# Interface changes in a minibinder against an archaeal winged helix protein

The target was an ArnR1-like winged helix-turn-helix domain-containing protein from unclassified Candidatus Bathyarchaeota, possibly a single domain of it.

Target sequence: MENFALIPRLSGKSAKRNRMEIYIDVLKAINAGVCKPTNIMYRSNLCWRPLKEVLSELEVLGLIRKEKVETKSGTRKRSIYLITERGKSVLKKVSELELEFTKVFSKVLQPIYEKV

Starting binder sequence: GEDEVREAIKKIFKKWERIMEELIEEIEDEENSKQEKLVSFFLFNYVLDKSEKLYEILKENGIDYNEEAKKFLKKYKNRLKELKEELINQ

Predicted starting complex, target first:
């Protein structure tokens, strides 16, 4: 995870997240127990409209599910998002791929840093 | 040194090629549900995204092994277009 912080540093500025990074960030937040849309929005640094699109797409993929729960007052229901077993399985595969990327990244960058 | 970097790059793209072909088989398998195919398609896009990022790092650091990365990206960007059309038409 922390090894991906080096990539923006090499480009000279913080890189804008692409769509795949956004999907994975949102999925990871939900896997960590961040279930309320407002909290997911702040955790993922997304506006409402892009977040709603991402959540809908992850739901279509079967990686998360929406659940209606009652507020503390019991007068209204709100939506929360929970990870599914398939979502956990996808994140496990993503973690394995990230580990392989990190190993190659270290081998590519270590000779460069030694020359600096 | 340079030989170790060269070998690491070859190994990752060879491994990722095997992963991409497995994902394509899952997407094209008539026994898999639409949702299962879409999950494989999601992972296909994820690997392609990471491959593109690796290519950009190699290029930015003056590493001339971009031919293997270029071949990989060209092949699977073309396959992406075909797979997307296949999934939409189901």
């Amino acid at each position: 995870m922390e090894n991906f912080a080096l990539i923006p540093r090499l480009s000279g500025k913080s890189a804008k997240r692409n769509r795949m990074e956004i999907y994975i960030d949102v999925l990871k937040a939900i896997n960590a127990g961040v279930c309320k849309p407002t909290n997911i929005m702040y955790r993922s640094n997304l506006c409402w409209r892009p977040l709603k699109e991402v959540l809908s797409e992850l739901e279509v993929l079967g990686l998360i599910r929406k659940e209606k729960v009652e507020t503390k007052s019991g007068t209204r229901k709100r939506s929360i998002y929970l990870i599914t077993e398939r979502g956990k399985s996808v994140l496990k595969k993503v973690s394995e791929l990230e580990l392989e990327f990190t190993k190659v990244f270290s081998k590519v960058l270590q000779p460069i840093y030694e020359k600096v | 040194g340079e030989d170790e970097v060269r070998e690491a790059i070859k190994k990752i793209f060879k491994k990722w090629e095997r992963i991409m072909e497995e994902l394509i088989e899952e997407i094209e398998d008539e026994e898999n549900s639409k949702q299962e195919k879409l999950v494989s398609f999601f992972l296909f896009n994820y690997v392609l995204d990471k491959s593109e990022k690796l290519y950009e790092i190699l290029k930015e650091n003056g590493i001339d092994y971009n031919e293997e990365a270029k071949k990989f990206l060209k092949k699977y960007k073309n396959r992406l277009k075909e797979l997307k059309e296949e999934l939409i038409n189901q």

All structures and outcomes described here were predicted by computation, and none was measured.

## The binder's second helix and the target's hydrophobic face

Mutant 1 changed phenylalanine 42 to tyrosine and leucine 43 to tyrosine, and was flagged for a possible loss of affinity. In the binder's second helix, Phe42 had nestled among target Met20, Tyr23, Ile24, Leu61 and Val90, of which Tyr42 kept only Leu61. Tyr43 gained a hydrogen bond to the target's Lys93 backbone, but this apparently could not offset a hydroxyl poorly suited to the largely nonpolar pocket.

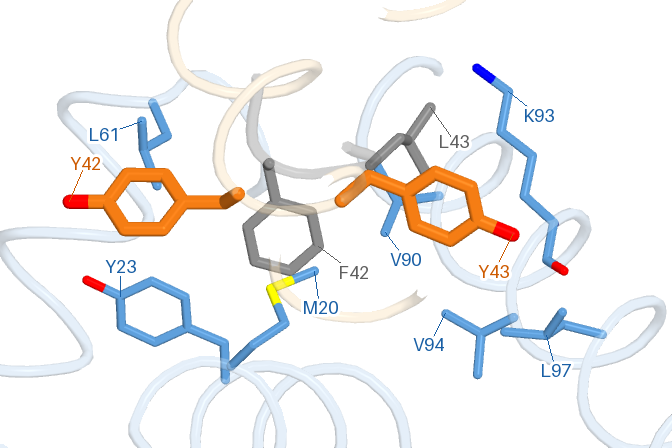
Phenylalanine 42 and leucine 43 to tyrosine near target Met20, Leu61 and Lys93, with old side chains gray, new ones orange and target residues blue. Dashes in these pictures mark polar contacts in a single prediction; the discussion ignores those that don't recur across predictions.

Mutant 2 changed glutamate 36 to valine, leucine 43 to arginine, tyrosine 46 to serine and aspartate 49 to serine. The model estimated that binding fell sharply, and it could not place the binder reliably. Tyr46 had covered target Met20, Ile24, Val94 and Leu97, a surface that serine is too small to span, although any of the changes could have contributed.

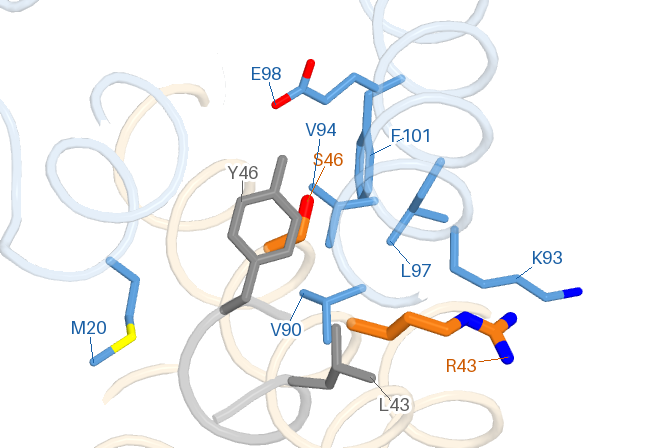
Tyrosine 46 to serine and leucine 43 to arginine, with target Met20, Lys93, Val94 and Leu97.

In mutant 3, the expected effect on affinity of lysine 50 to glutamate and glutamate 60 to aspartate was detrimental. Lys50 had rested on target Phe4, whereas Glu50 only grazed target Phe101. Position 60 had no stable contact in either form. A shorter, acidic side chain at 50 may have suited these aromatic neighbours poorly.

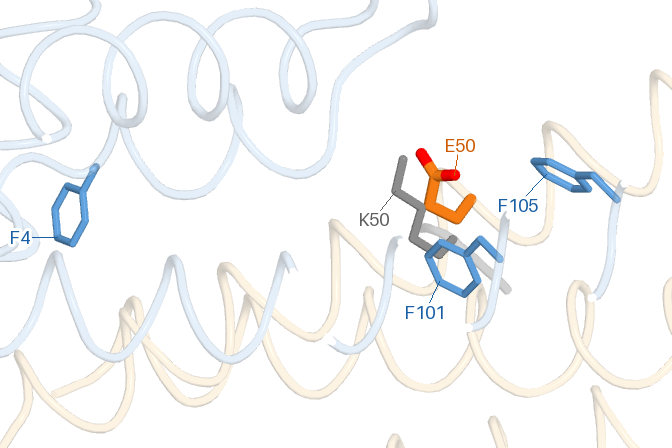
Lysine 50 to glutamate, with target Phe4, Phe101 and Phe105.

Mutant 4 changed tryptophan 16 to valine, leucine 38 to tyrosine, tyrosine 46 to tryptophan and leucine 58 to tyrosine. Against the best design so far, it was predicted to be the weaker binder. Trp46 kept the hydrophobic partners of Tyr46 without its hydrogen bond to target Glu98, and Tyr58 reached target Val104 and Val108. However, binder Phe42 lost target Leu61 and Val90, perhaps displaced by the added bulk nearby.

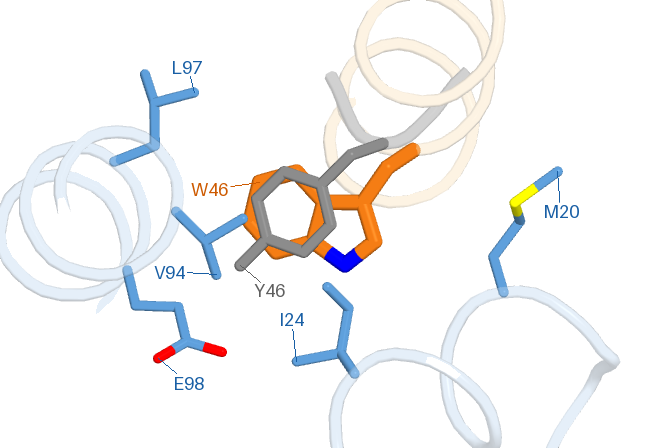
Tyrosine 46 to tryptophan, with target Met20, Ile24, Val94, Leu97 and Glu98.

In mutant 5, asparagine 45 to tryptophan and lysine 53 to tyrosine produced a predicted loss in binding. Trp45 added target Tyr23 to the existing Met20 contact, while Tyr53 traded a salt bridge with target Glu21 for packing against Phe105. Binder Tyr46 also lost its hydrogen bond. The new aromatic contacts may not have repaid these polar losses.

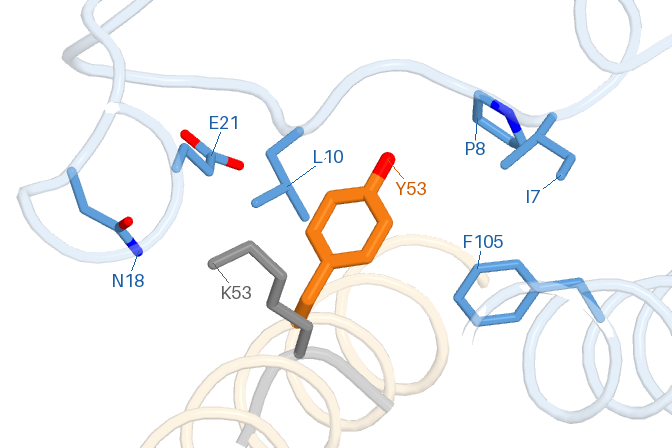
Lysine 53 to tyrosine, with target Leu10, Glu21 and Phe105.

Mutant 6, leucine 43 to alanine with leucine 58 to glutamine, was flagged for a possible large loss of affinity. Ala43 still met target Lys93, and position 58 remained marginal. Yet the binder shifted, and its Gln35 lost a hydrogen bond to the target's Val60 backbone. The leucines may have supported the helix's placement more than their sparse contacts suggested.

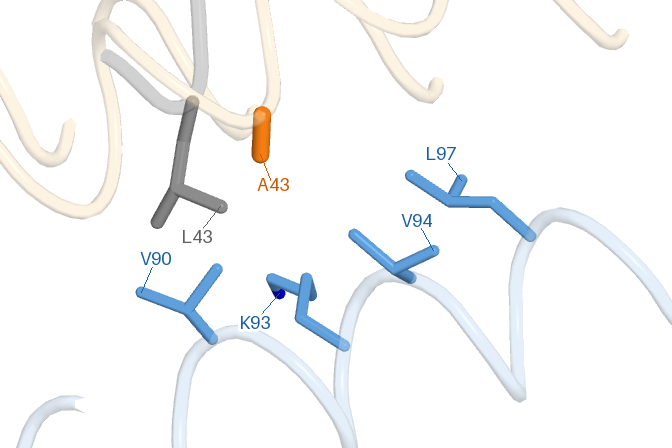
Leucine 43 to alanine, with target Val90, Lys93, Val94 and Leu97.

## Along the second helix, from target Val60 to Asn18

Mutant 7 changed glutamine 35 to aspartate and aspartate 49 to isoleucine, which the model estimated to diminish binding greatly. Gln35 had hydrogen-bonded to target Arg86 and the Val60 backbone. The shorter Asp35, despite its complementary charge, only brushed Arg86. Ile49 replaced a hydrogen bond to target Asn18 with packing, so polar links were lost at both sites.

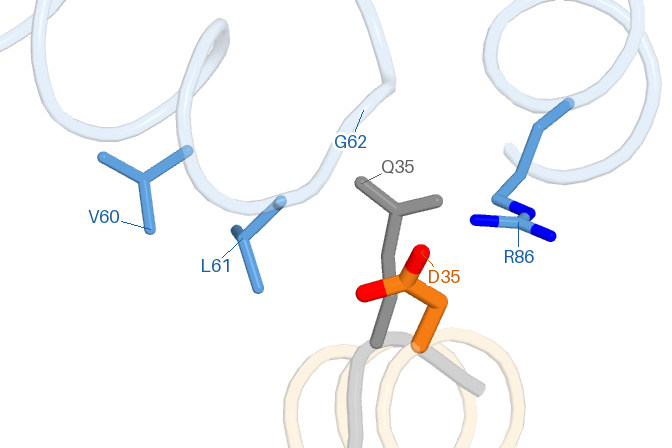
Glutamine 35 to aspartate, with target Val60, Leu61 and Arg86.

In mutant 8, the expected effect on affinity of tyrosine 46 to phenylalanine and aspartate 49 to phenylalanine was beneficial. Phe46 kept its hydrophobic partners while giving up the hydrogen bond to target Glu98. Phe49 lost the bond to target Asn18 but lay across Asn18, Met20 and Glu21. Covering this surface, and removing an acid near Glu21, plausibly outweighed both bonds. The two changes were carried forward in what became the best design so far.

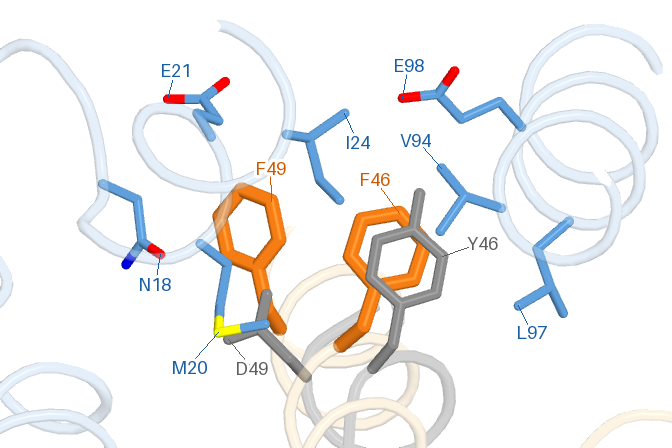
Tyrosine 46 and aspartate 49 to phenylalanine, with target Asn18, Met20, Glu21 and Leu97.

Mutant 9 changed glutamine 35 to lysine, leucine 38 to isoleucine, asparagine 45 to phenylalanine and isoleucine 63 to valine. It was predicted to be a much weaker binder than the best design so far. Lys35 lost the target's Val60 backbone and Leu61, and put a positive charge near Arg86. The binder moved, and new packing by Ile38 on target Leu61 and Val63 on target Ile112 apparently did not compensate.

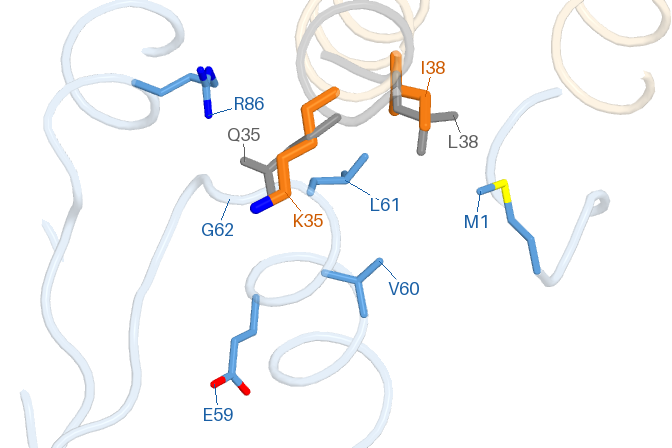
Glutamine 35 to lysine and leucine 38 to isoleucine, with target Val60, Leu61 and Arg86.

In mutant 10, isoleucine 9 to valine, isoleucine 19 to valine, glutamine 35 to arginine and lysine 50 to methionine produced a predicted gain in binding. Arg35 retained the hydrogen bond to the target's Val60 backbone and lay along Leu61, Gly62 and Arg86. Its flat guanidinium group, rich in hydrogen-bond donors, may explain why it tolerated the like charge better than lysine. Met50 kept target Phe101 and added Glu98, while the valines made little or no contact. No single change could be credited, and all four entered the best design so far.

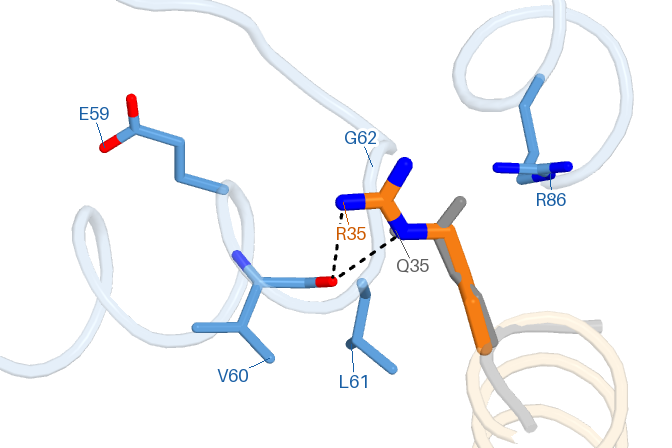
Glutamine 35 to arginine, with target Val60, Leu61, Gly62 and Arg86.

## The surface around target Met20

Mutant 11, phenylalanine 46 to methionine with phenylalanine 49 to leucine, was flagged for a possible loss of affinity. Met46 held target Ile24 and Val94 but lost Met20 and Leu97, and Leu49 also lost Met20. The side chains remained hydrophobic, so reduced coverage was the likelier cause.

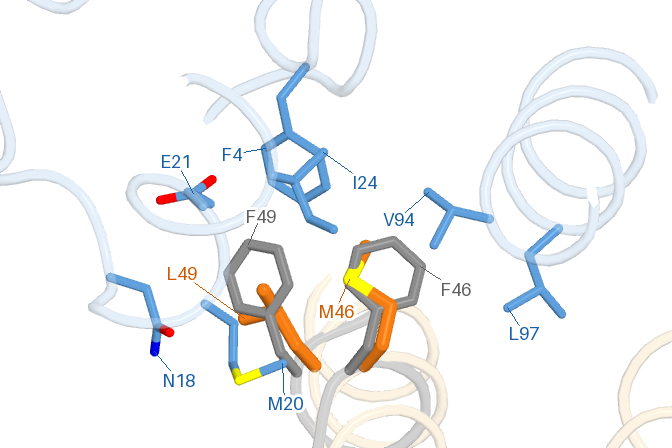
Phenylalanine 46 to methionine and phenylalanine 49 to leucine, with target Met20, Ile24 and Leu97.

Mutant 12 changed phenylalanine 42 to serine and phenylalanine 46 to leucine. The model estimated that binding dropped steeply and found no dependable binding mode. Both rings had contacted target Met20 and Ile24, and shrinking them together probably hollowed out the centre of the interface.

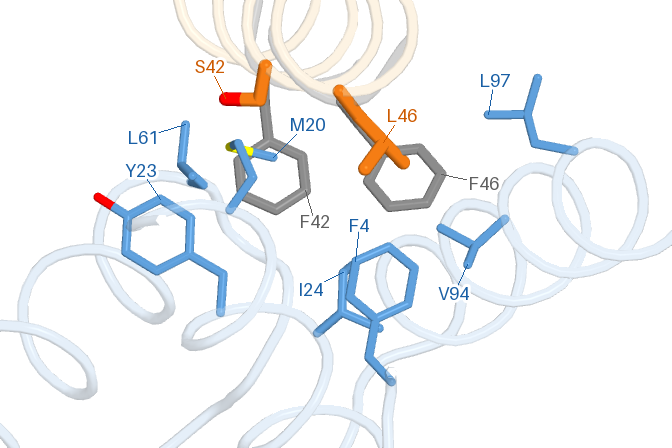
Phenylalanine 42 to serine and phenylalanine 46 to leucine, with target Met20, Tyr23 and Ile24.

## The first helix and target Glu100

In mutant 13, the expected effect on affinity of glycine 1 to threonine and tryptophan 16 to arginine was strongly detrimental. Trp16 had packed against target Leu97 and Phe101 and hydrogen-bonded to Glu100, whereas Arg16 offered only a salt bridge to Glu100. Since position 1 was peripheral, the likely cost was exchanging nonpolar packing for an ion pair.

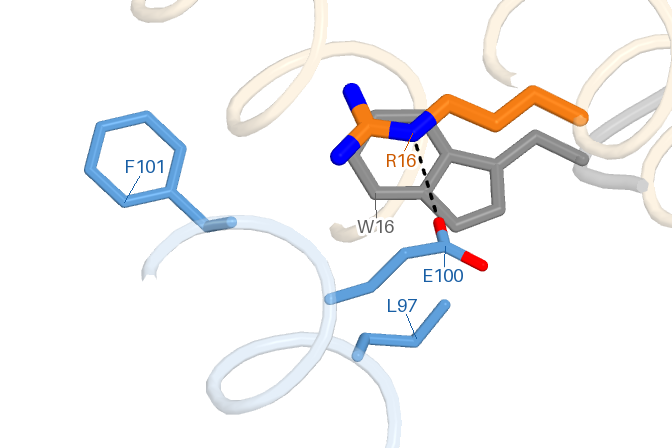
Tryptophan 16 to arginine, with target Leu97, Glu100 and Phe101.

## The Tyr23 pocket of the target and its surroundings

Mutant 14 changed valine 39 to methionine, phenylalanine 42 to leucine, valine 47 to phenylalanine and isoleucine 63 to methionine. It was predicted to be far weaker than the best design so far, and its position on the target was uncertain. Val39 and Val47 had met target Leu61 and Leu97, respectively. Enlarging them while shrinking Phe42 may have spoiled the fit.

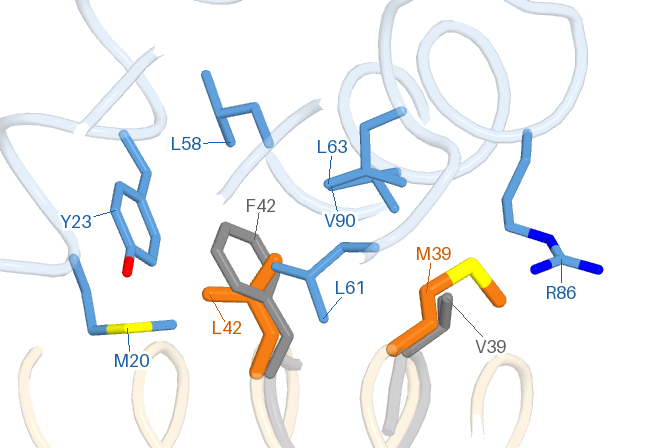
Phenylalanine 42 to leucine and valine 39 to methionine, with target Tyr23, Leu61 and Val90.

In mutant 15, valine 5 to tyrosine and phenylalanine 42 to isoleucine produced a large predicted loss in binding, again without a reliable placement. Branched isoleucine probably could not fill the pocket as the flat ring had. Tyrosine might also have crowded target Lys107 and Val108, where Val5 had sat.

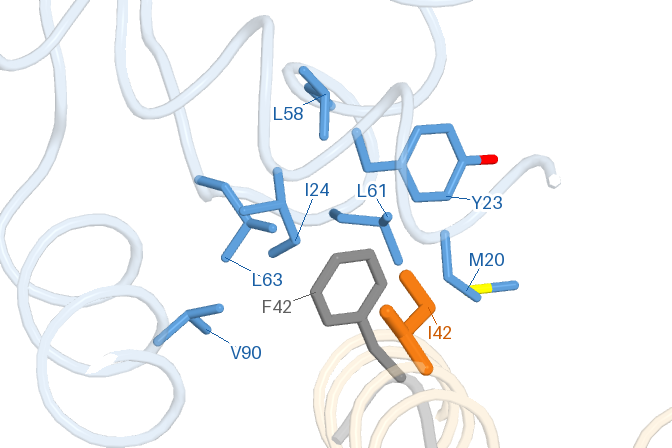
Phenylalanine 42 to isoleucine, with target Met20, Tyr23, Ile24 and Leu61.

Mutant 16 changed alanine 8 to methionine, phenylalanine 42 to leucine, phenylalanine 49 to leucine and methionine 50 to threonine, and was flagged for a possible large loss of affinity. Leu42 reached only target Tyr23, Leu49 lost target Met20, and Thr50 lost target Glu98. Met8 gained target Lys103 and Val104, but packing at the edge seemingly could not replace that in the centre.

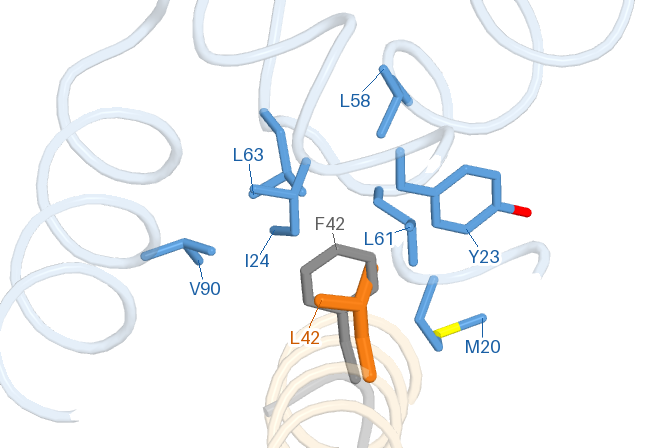
Phenylalanine 42 to leucine, with target Met20, Tyr23, Leu61 and Val90.

Mutant 17 changed phenylalanine 49 to methionine and isoleucine 57 to proline, which the model estimated to leave binding about the same. Unlike leucine, Met49 preserved contact with target Asn18, Met20 and Glu21, suggesting that reach mattered more here than aromaticity. Pro57 kept target Phe105 but lost Phe101, with little apparent cost despite proline's tendency to disrupt helices. Neither change was retained.

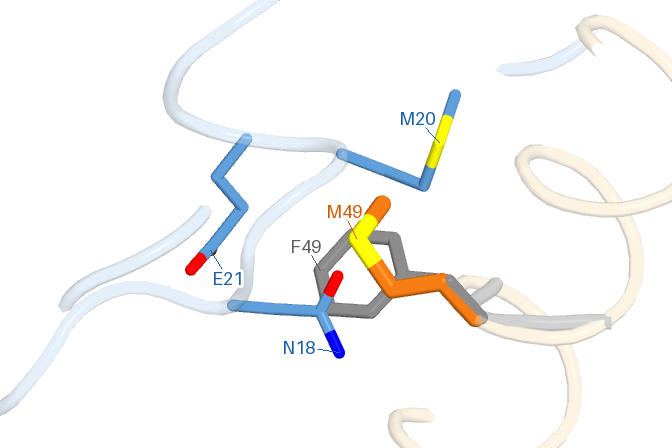
Phenylalanine 49 to methionine, with target Asn18, Met20 and Glu21.

Mutant 18 changed alanine 8 to leucine, arginine 35 to lysine, phenylalanine 42 to methionine and phenylalanine 49 to aspartate. The expected effect on affinity was strongly detrimental. Lys35 again lacked the hydrogen bond to the target's Val60 backbone. Met42 gained target Leu63 but lost Ile24, Leu61 and Val90, and Asp49 regained its bond to target Asn18 while placing an acid beside Glu21. Each could have contributed.

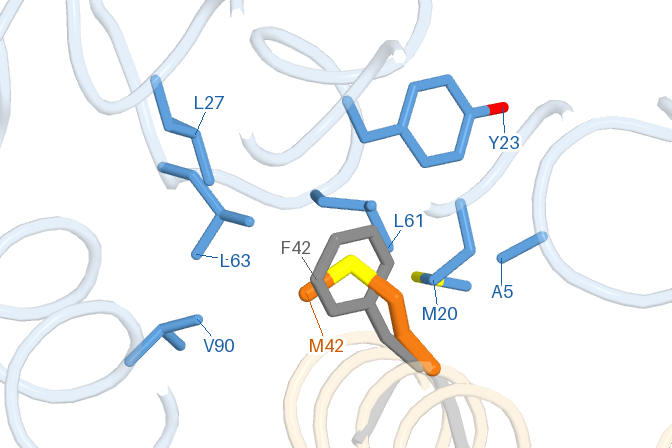
Phenylalanine 42 to methionine, with target Met20, Tyr23, Leu61 and Leu63.

## What the target asks of a binder

The best design overall was mutant 10, which carried Val9, Val19, Arg35, Phe46, Phe49 and Met50. It was predicted to bind far better than the starting design, and its interface was modelled with confidence.

Final binder sequence: GEDEVREAVKKIFKKWERVMEELIEEIEDEENSKREKLVSFFLFNFVLFMSEKLYEILKENGIDYNEEAKKFLKKYKNRLKELKEELINQ

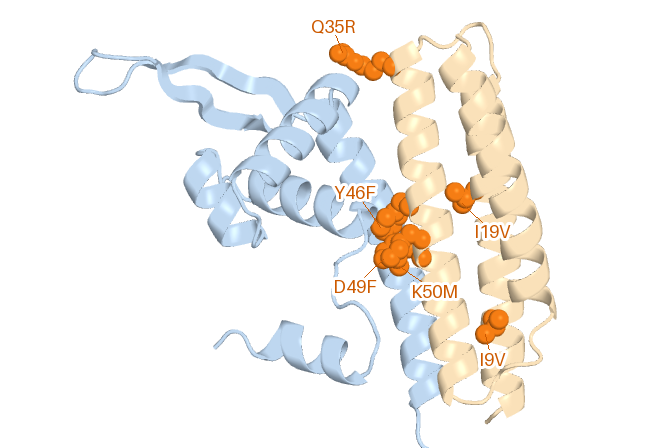
The final complex, with the target pale blue, the binder pale orange and side chains that differ from the start as orange spheres.

The predictions favored a hydrophobic centre built on binder Phe42, in the pocket of target Met20, Tyr23, Ile24, Leu61 and Val90, and binder Phe46, spanning target Met20, Ile24, Val94 and Leu97. Every mutant that replaced Phe42 fared worse, though always with other changes present. Binder position 49 suited phenylalanine or methionine, both of which reached target Met20 while covering Asn18 and Glu21.

Around this centre, the predictions favored binder Trp16 and Met50 against target Phe101, with Leu43 against target Lys93. Binder position 35 suited a long hydrogen-bond donor, arginine or glutamine, able to reach the target's Val60 backbone.

The predictions argued against smaller or more polar side chains at binder position 42, lysine or aspartate at 35, arginine at 16, and acids at 49 or 50. Extra bulk at the periphery never made up for lost packing in the centre.